A single tyrosine sits near the start of this bacterial universal stress protein, beside a patch of leucines on which a binder's helix can rest.

Target sequence: MTYQHLLVPTDGSDLSGKAVDQAVALARQLGARLRILHVQSNFPVSLVGVGELVDTSAIEALMEAARTQTEQILAAARQVAEAGGVPVEVVKRLSSQPAEAIVEEARSQGCDLIVMASHGRRGLEGLLLGSETQRVLTQSPCPVLVVR

Starting minibinder, 90 residues: MDVSVYLRVDAAGGRRYRIVARTEPDSSIVVLALFEDGEPVAMLYLPAERARRLAEDLKAALALFAALVRAREERRRRRRRRRRRRRRDR

Every structure and binding outcome described here was predicted by computation rather than measured.

The binder's fourth strand paired with the target's last strand, making backbone hydrogen bonds to target Val144, Val146 and the terminal Arg148. The binder's helix lay across the tyrosine, Tyr3, and the target helix spanning Gln22 to Leu30. Each variant was built on the current lead, initially this starting design. Mutations always refer to the binder, and because they came in groups, their individual effects can only be inferred.

## Variant 1: L44I/R78K

Binder Leu44 rested on target Pro143 and Leu145, while binder Arg78 sat near the like-charged target Arg28. With L44I/R78K, the binder was predicted to bind about as well as the current lead, which stayed. Ile44 kept both contacts and added target Tyr3, and Lys78 had no steady partner. Another aliphatic side chain of the same size appeared acceptable at 44.

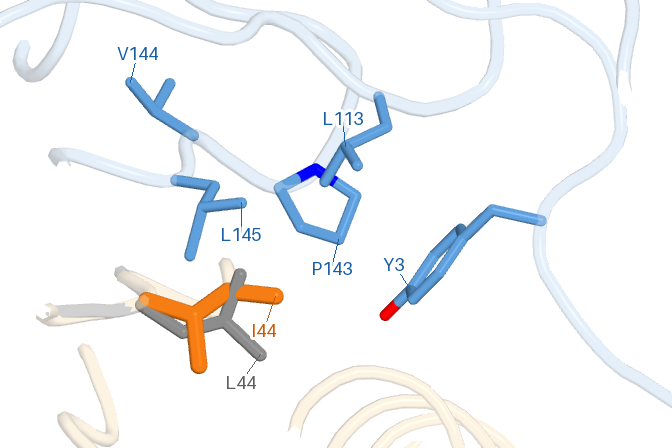
L44I is shown near target Tyr3, Pro143 and Leu145, with the old side chain gray, the new one orange and target residues blue. Dashes in these pictures mark polar contacts in a single prediction; the text follows the consensus of the predictions, so the two can differ.

## Variant 2: M43Q/Y45F

On the pairing strand, binder Met43 touched target Gly126 and Leu127, and Tyr45 touched target Leu137 and Val146. Versus the current lead, M43Q/Y45F was predicted to bind better and was carried forward. Gln43 hydrogen-bonded to the backbone of target Leu127, while Phe45 added target Leu129. An amide may suit that exposed backbone, and a ring without a hydroxyl may suit the leucines.

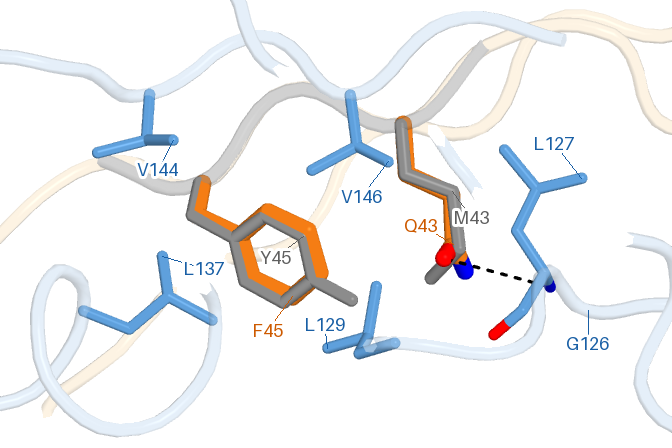
M43Q/Y45F is shown with target Gly126, Leu127, Leu129, Leu137 and Val146.

## Variant 3: L44F/F65R/R78L

Binder Leu44 lay against target Leu145, which helix residue Phe65 only grazed, and Arg78 remained near target Arg28. The L44F/F65R/R78L variant was a far weaker predicted binder than the current lead and was dropped. It could not be placed reliably, so no contacts explain the loss. Crowding at 44 or a charge beside hydrophobic surface at 65 might have contributed.

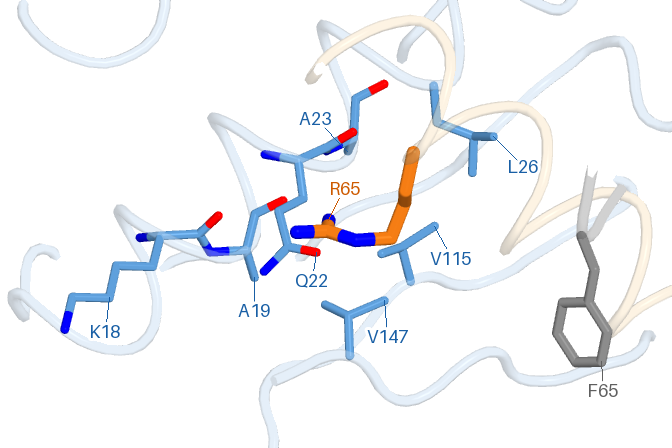
F65R is overlaid on the earlier design's pose, near target Gln22, Leu26 and Val147.

## Variant 4: P40V/E49S

Binder Pro40 touched target Arg121, Glu125, Gly126 and Leu127, whereas binder loop residue Glu49 had no lasting contact. With P40V/E49S, modelled binding was tighter, and this became the current lead. Val40 kept the same partners and Ser49 found none. Binder Gln43 gained target Gly126, while binder Arg50 left target Pro143. The contacts explain little, although valine generally suits a strand better than proline.

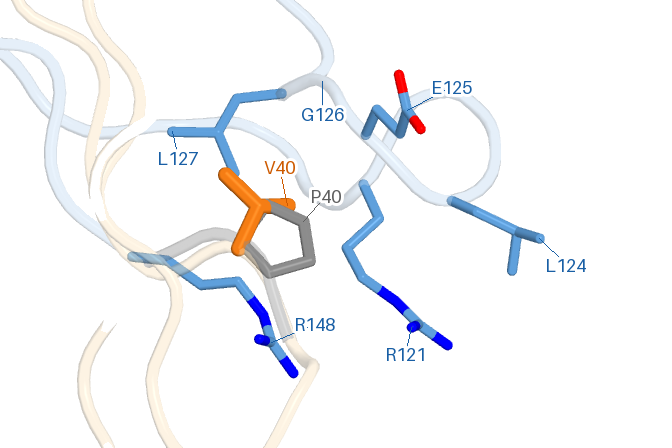
P40V is shown beside target Arg121, Leu124 to Leu127, and Arg148.

## Variant 5: Q43E/L46I

Binder Gln43 bonded to the backbone of target Leu127, and Leu46 leaned on target Pro143. Versus the current lead, Q43E/L46I was expected to bind about equally well and was not adopted. Both new residues preserved the old contacts, suggesting that reach and hydrogen bonding mattered more at 43 than neutrality.

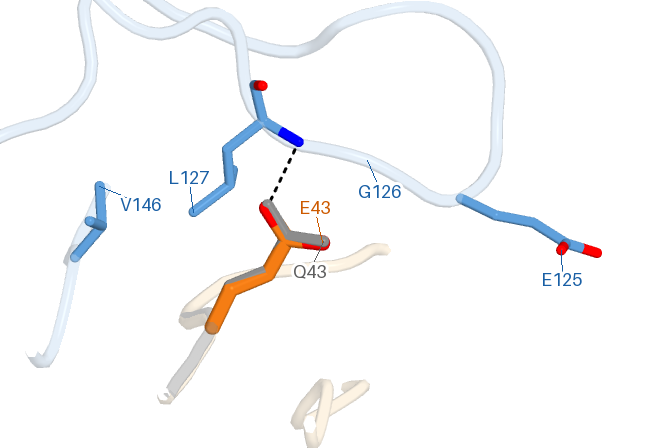
Q43E is shown with target Glu125, Gly126, Leu127 and Val146.

## Variant 6: V40L/L64I

Binder Val40 lay against target Arg121 and Glu125 to Leu127, while helix residue Leu64 nestled among target Tyr3, Leu26, Leu30 and Leu113. The V40L/L64I variant was a weaker predicted binder than the current lead and was set aside. Leu40 lost target Arg121 and Glu125, and Ile64 lost target Leu26 and Leu113. Both mutations preserved hydrophobicity, so shape was the likely difficulty.

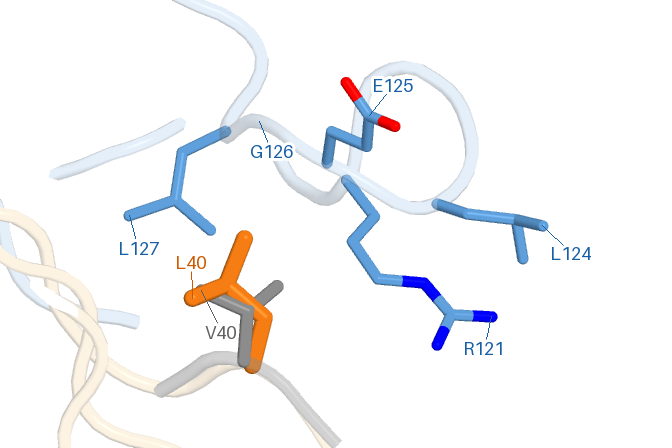
V40L is shown beside target Arg121 and Leu124 to Leu127.

## Variant 7: Q43D/R75A

Binder Gln43 reached target Gly126 and Leu127, and helix residue Arg75 touched target Asp21, Gln22 and Ala25. With Q43D/R75A, computed binding was looser, and the current lead stood. Asp43 gave up those partners for a salt bridge to target Arg148, which lost its bridge to binder Glu39. Ala75 made no stable contact. Aspartate was probably too short to do glutamine's job.

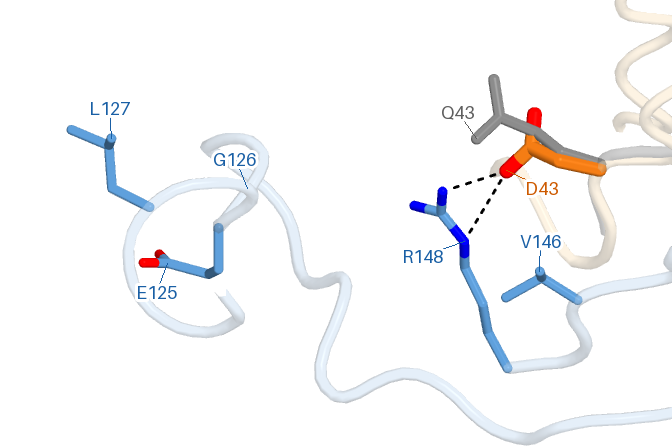
Q43D is shown with target Gly126, Leu127, Val146 and Arg148.

## Variant 8: A42N/L64V

Binder Ala42, on the pairing strand, faced target Val147, and Leu64 occupied the target's tyrosine and leucine patch. Versus the current lead, A42N/L64V was predicted to bind far worse and was discarded. Asn42 met target Gln22 and Leu145 instead, and Val64 lost target Leu30 and Leu113. A larger polar group may have disturbed the strand while valine underfilled the patch.

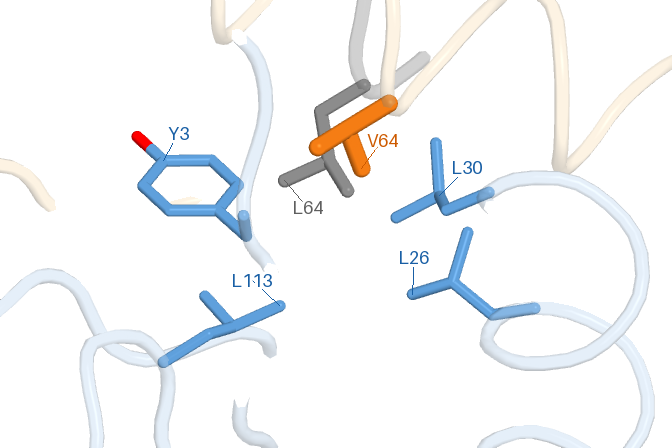
L64V is shown among target Tyr3, Leu26, Leu30 and Leu113.

## Variant 9: E39G/V41A/L44H/E74R

Binder Glu39 and Glu74 formed salt bridges with target Arg148 and Arg28, respectively. Val41 shared a backbone bond with target Arg148, and Leu44 touched target Leu145. Set against the current lead, E39G/V41A/L44H/E74R was a weaker modelled binder and was not kept. Ala41 retained the backbone bond, and His44 hydrogen-bonded to target Tyr3 and Val144. However, both salt bridges vanished and Arg74 faced a like charge, which may have outweighed the new bonds.

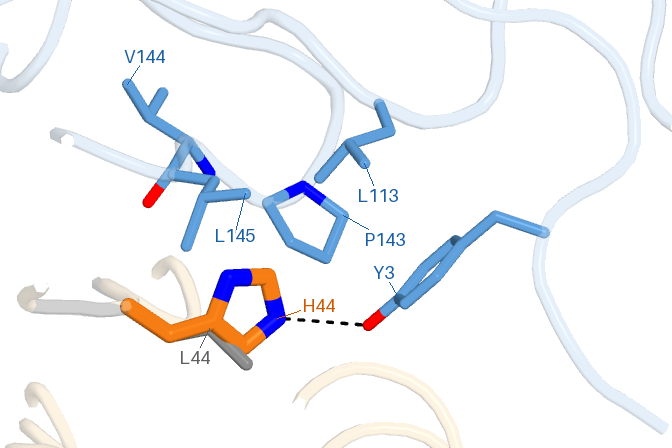
L44H is shown with target Tyr3, Pro143, Val144 and Leu145.

## Variant 10: A61G/A71V/R72Y/R76Y

Along the binder's helix, Ala61 grazed target Tyr3, Ala71 touched target Ala25, Arg72 brushed target Gln22 and Arg148, and Arg76 had no steady partner. With A61G/A71V/R72Y/R76Y, the binder was predicted to hold more tightly, and all four were retained. Tyr72 lay against target Gln22 and hydrogen-bonded to it, while contacts at the other three positions were unchanged. Binder Leu64 traded target Leu30 for Leu145, and binder Glu74 lost its salt bridge and hydrogen bond. Tyr72 was a plausible but unproven contributor.

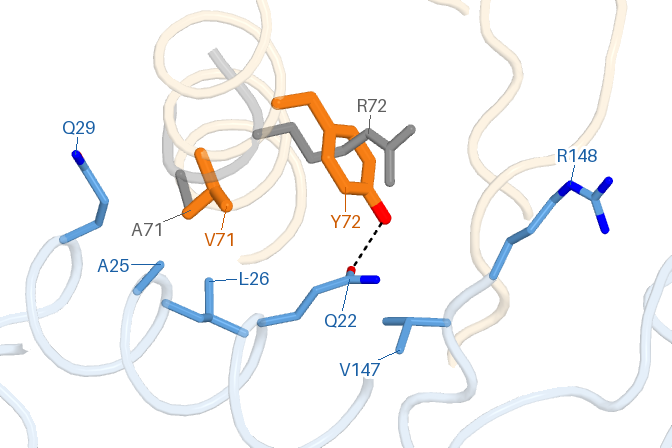
A71V/R72Y is shown near target Gln22, Ala25 and Arg148.

## Variant 11: R22D/A42L/P47F/F65V

Binder Arg22 formed a salt bridge with target Glu125. Ala42 touched target Val147, Pro47 met target Cys142 and Pro143, and Phe65 skimmed target Leu145. Versus the current lead, R22D/A42L/P47F/F65V was computed to bind far worse and was rejected. Phe47 reached more of the target, but Asp22 and Val65 were unengaged, and Leu42 shifted to target Leu145. Binder Phe35 and Val40 also left target Glu125, suggesting that the charge reversal had loosened this region.

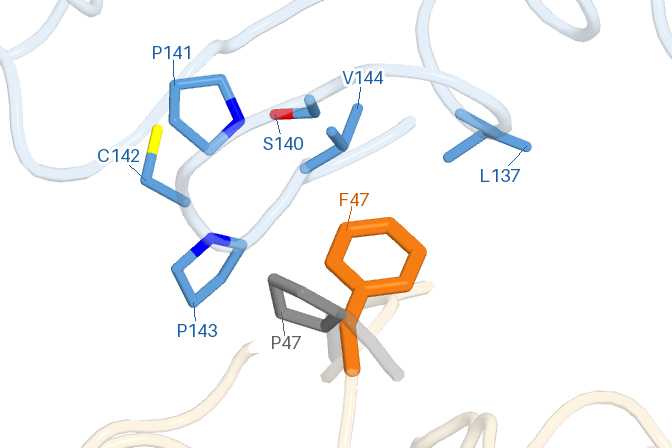
P47F is shown with target Leu137 and Ser140 to Val144.

## Variant 12: A42Y/L44F/A60I

Binder Ala42 faced target Val147, Leu44 covered target Pro143 and Leu145, and Ala60 touched target Tyr3. The A42Y/L44F/A60I variant was a much weaker predicted binder than the current lead, which remained. No trustworthy arrangement of the complex emerged. All three side chains grew, so overcrowding is a reasonable guess.

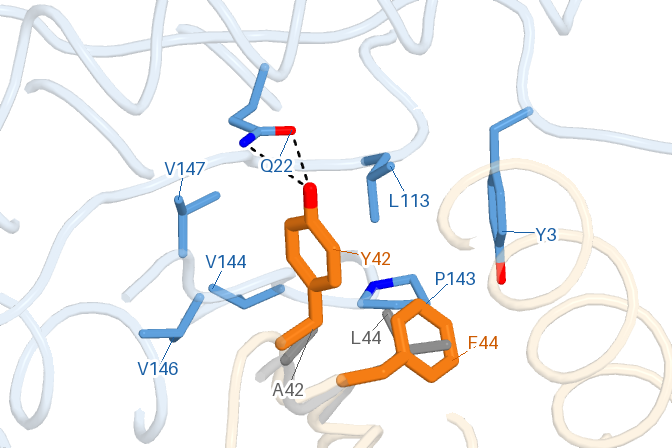
A42Y/L44F is shown with target Tyr3, Gln22, Pro143 and Val147.

## Variant 13: A42G/L64F

Binder Ala42 presented its methyl group to target Val147, and Leu64 contacted target Tyr3, Leu26, Leu113 and Leu145. With A42G/L64F, predicted binding was far looser, and neither mutation was kept. Gly42 made only glancing contacts, and binder Phe35 and Val40 lost target Glu125. Phe64 kept its partners and added target Leu30. Glycine may have left a gap or slackened the strand, or the ring may have been too bulky.

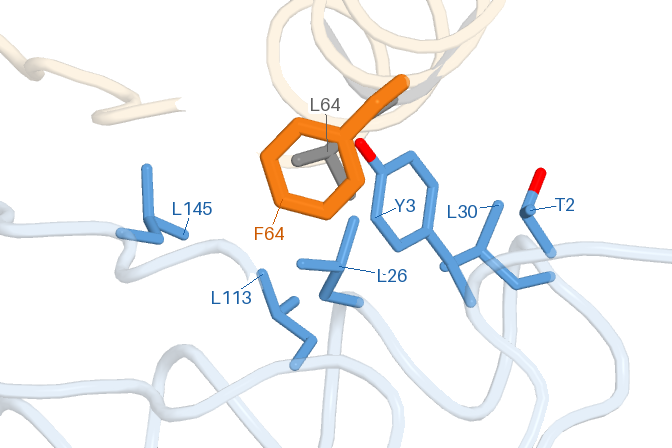
L64F is shown among target Tyr3, Leu26, Leu30, Leu113 and Leu145.

## Variant 14: L44R/R75Q

Binder Leu44 sat on target Pro143 and Leu145, while Arg75 by now only brushed target Gln22. Versus the current lead, L44R/R75Q was expected to bind far worse and was dropped. Its position on the target was too uncertain to reveal contacts. Placing a charge on hydrophobic surface at 44 seemed the likelier cause.

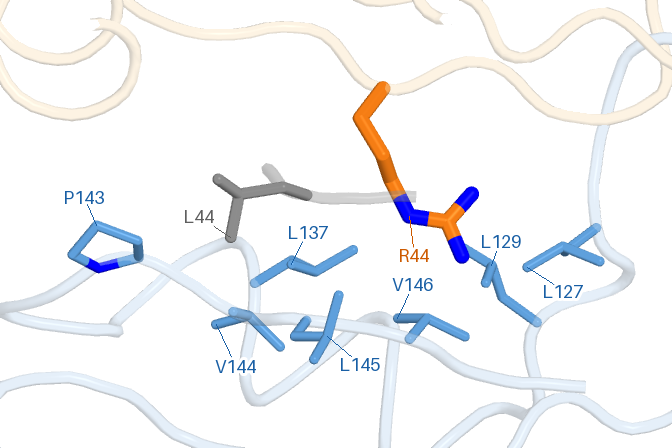
L44R is overlaid on the earlier design's pose, near target Leu137 and Pro143 to Val146.

## Variant 15: Q43R/Y72R/R75A

Binder Gln43 bonded to target Leu127, and Tyr72 to target Gln22, which Arg75 grazed. Set against the current lead, Q43R/Y72R/R75A was a weaker computed binder and was left behind. Arg43 moved its side-chain hydrogen bond to the backbone of target Glu125, Arg72 sat near target Arg148, and Ala75 had no regular partner. Losing the tyrosine's contacts and bringing positive charges together may both have hurt.

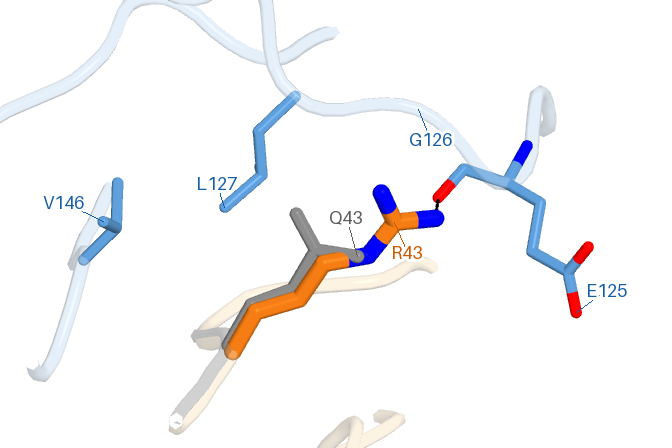
Q43R is shown beside target Glu125, Gly126, Leu127 and Val146.

## Variant 16: I29H/A55E/A60R

Binder Ile29, on the third strand, and Ala55, on the helix, lacked steady target contacts, while Ala60 touched target Tyr3. With I29H/A55E/A60R, modelled binding was tighter, and this became the current lead. His29 rested on target Leu137 and hydrogen-bonded to its backbone. Arg60 kept target Tyr3 and formed a salt bridge with target Asp112, while Glu55 stayed unengaged. The gain probably came from extending the interface at its edges.

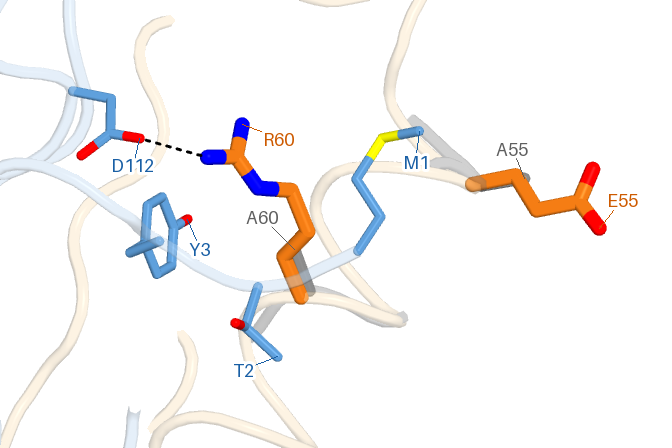
A55E/A60R is shown with target Met1, Thr2, Tyr3 and Asp112.

## Variant 17: R22I/L64H/Y72H

Binder Arg22 paired with target Glu125, Leu64 filled the hydrophobic patch, and Tyr72 bonded to target Gln22. Versus the current lead, R22I/L64H/Y72H was predicted to bind far worse and was discarded. Ile22 lost the salt bridge, His64 lost target Leu113, and His72 scarcely reached target Gln22. Binder Glu39 also lost its bridges to target Arg121 and Arg148. Several anchors had apparently weakened together.

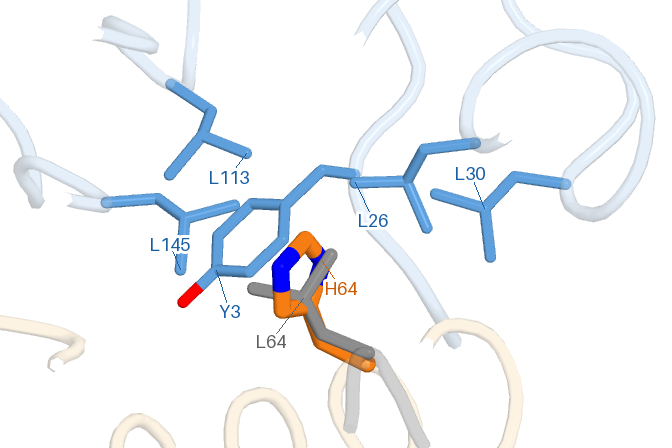
L64H is shown among target Tyr3, Leu26, Leu30, Leu113 and Leu145.

## Variant 18: E39D/R50W

Binder Glu39 bridged target Arg121 and Arg148, and binder loop residue Arg50 again touched target Pro143. The E39D/R50W variant was a weaker predicted binder than the current lead and was not adopted. Asp39 reached only target Arg121, and Trp50 found no stable partner. Glutamate's extra length may be needed to span both arginines.

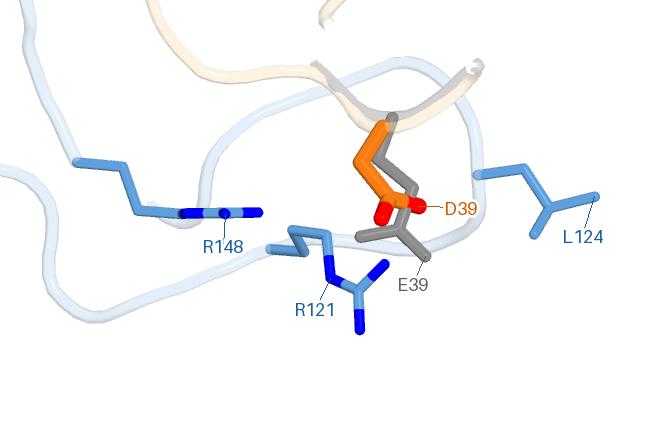
E39D is shown with target Arg121, Leu124 and Arg148.

## The final design and what the target wants

The best design overall was variant 16, predicted to bind far better than the start, with a confidently modelled interface. It carried I29H/P40V/M43Q/Y45F/E49S/A55E/A60R/A61G/A71V/R72Y/R76Y.

Final sequence: MDVSVYLRVDAAGGRRYRIVARTEPDSSHVVLALFEDGEVVAQLFLPASRARRLEEDLKRGLALFAALVRVYEERYRRRRRRRRRRRRDR

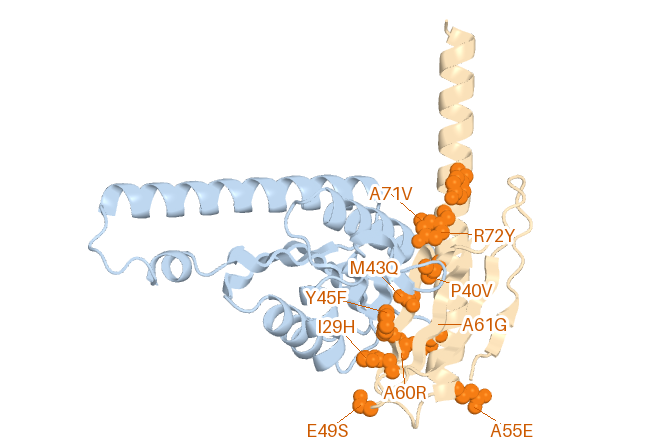
The whole final complex is shown with the target pale blue, the binder pale orange and side chains that differ from the start as orange spheres.

The predictions favor a binder strand paired with target Val144 to Arg148. Along it, they favor valine at 40, alanine at 42, glutamine or glutamate at 43 to reach the backbone of target Leu127, leucine or isoleucine at 44 and 46, and phenylalanine at 45. On the helix, they favor leucine at 64 against target Tyr3 and its neighboring leucines.

Around this core, the favored binder residues are Arg22 for target Glu125, Glu39 for target Arg121 and Arg148, Arg60 for target Asp112, His29 for target Leu137, and Tyr72 for target Gln22.

Although no mutation was tested alone, the predictions argue against replacing binder Ala42 or Leu64, putting a ring or a positive charge at 44, using aspartate or arginine at 43, or giving up the salt bridges at 22 and 39.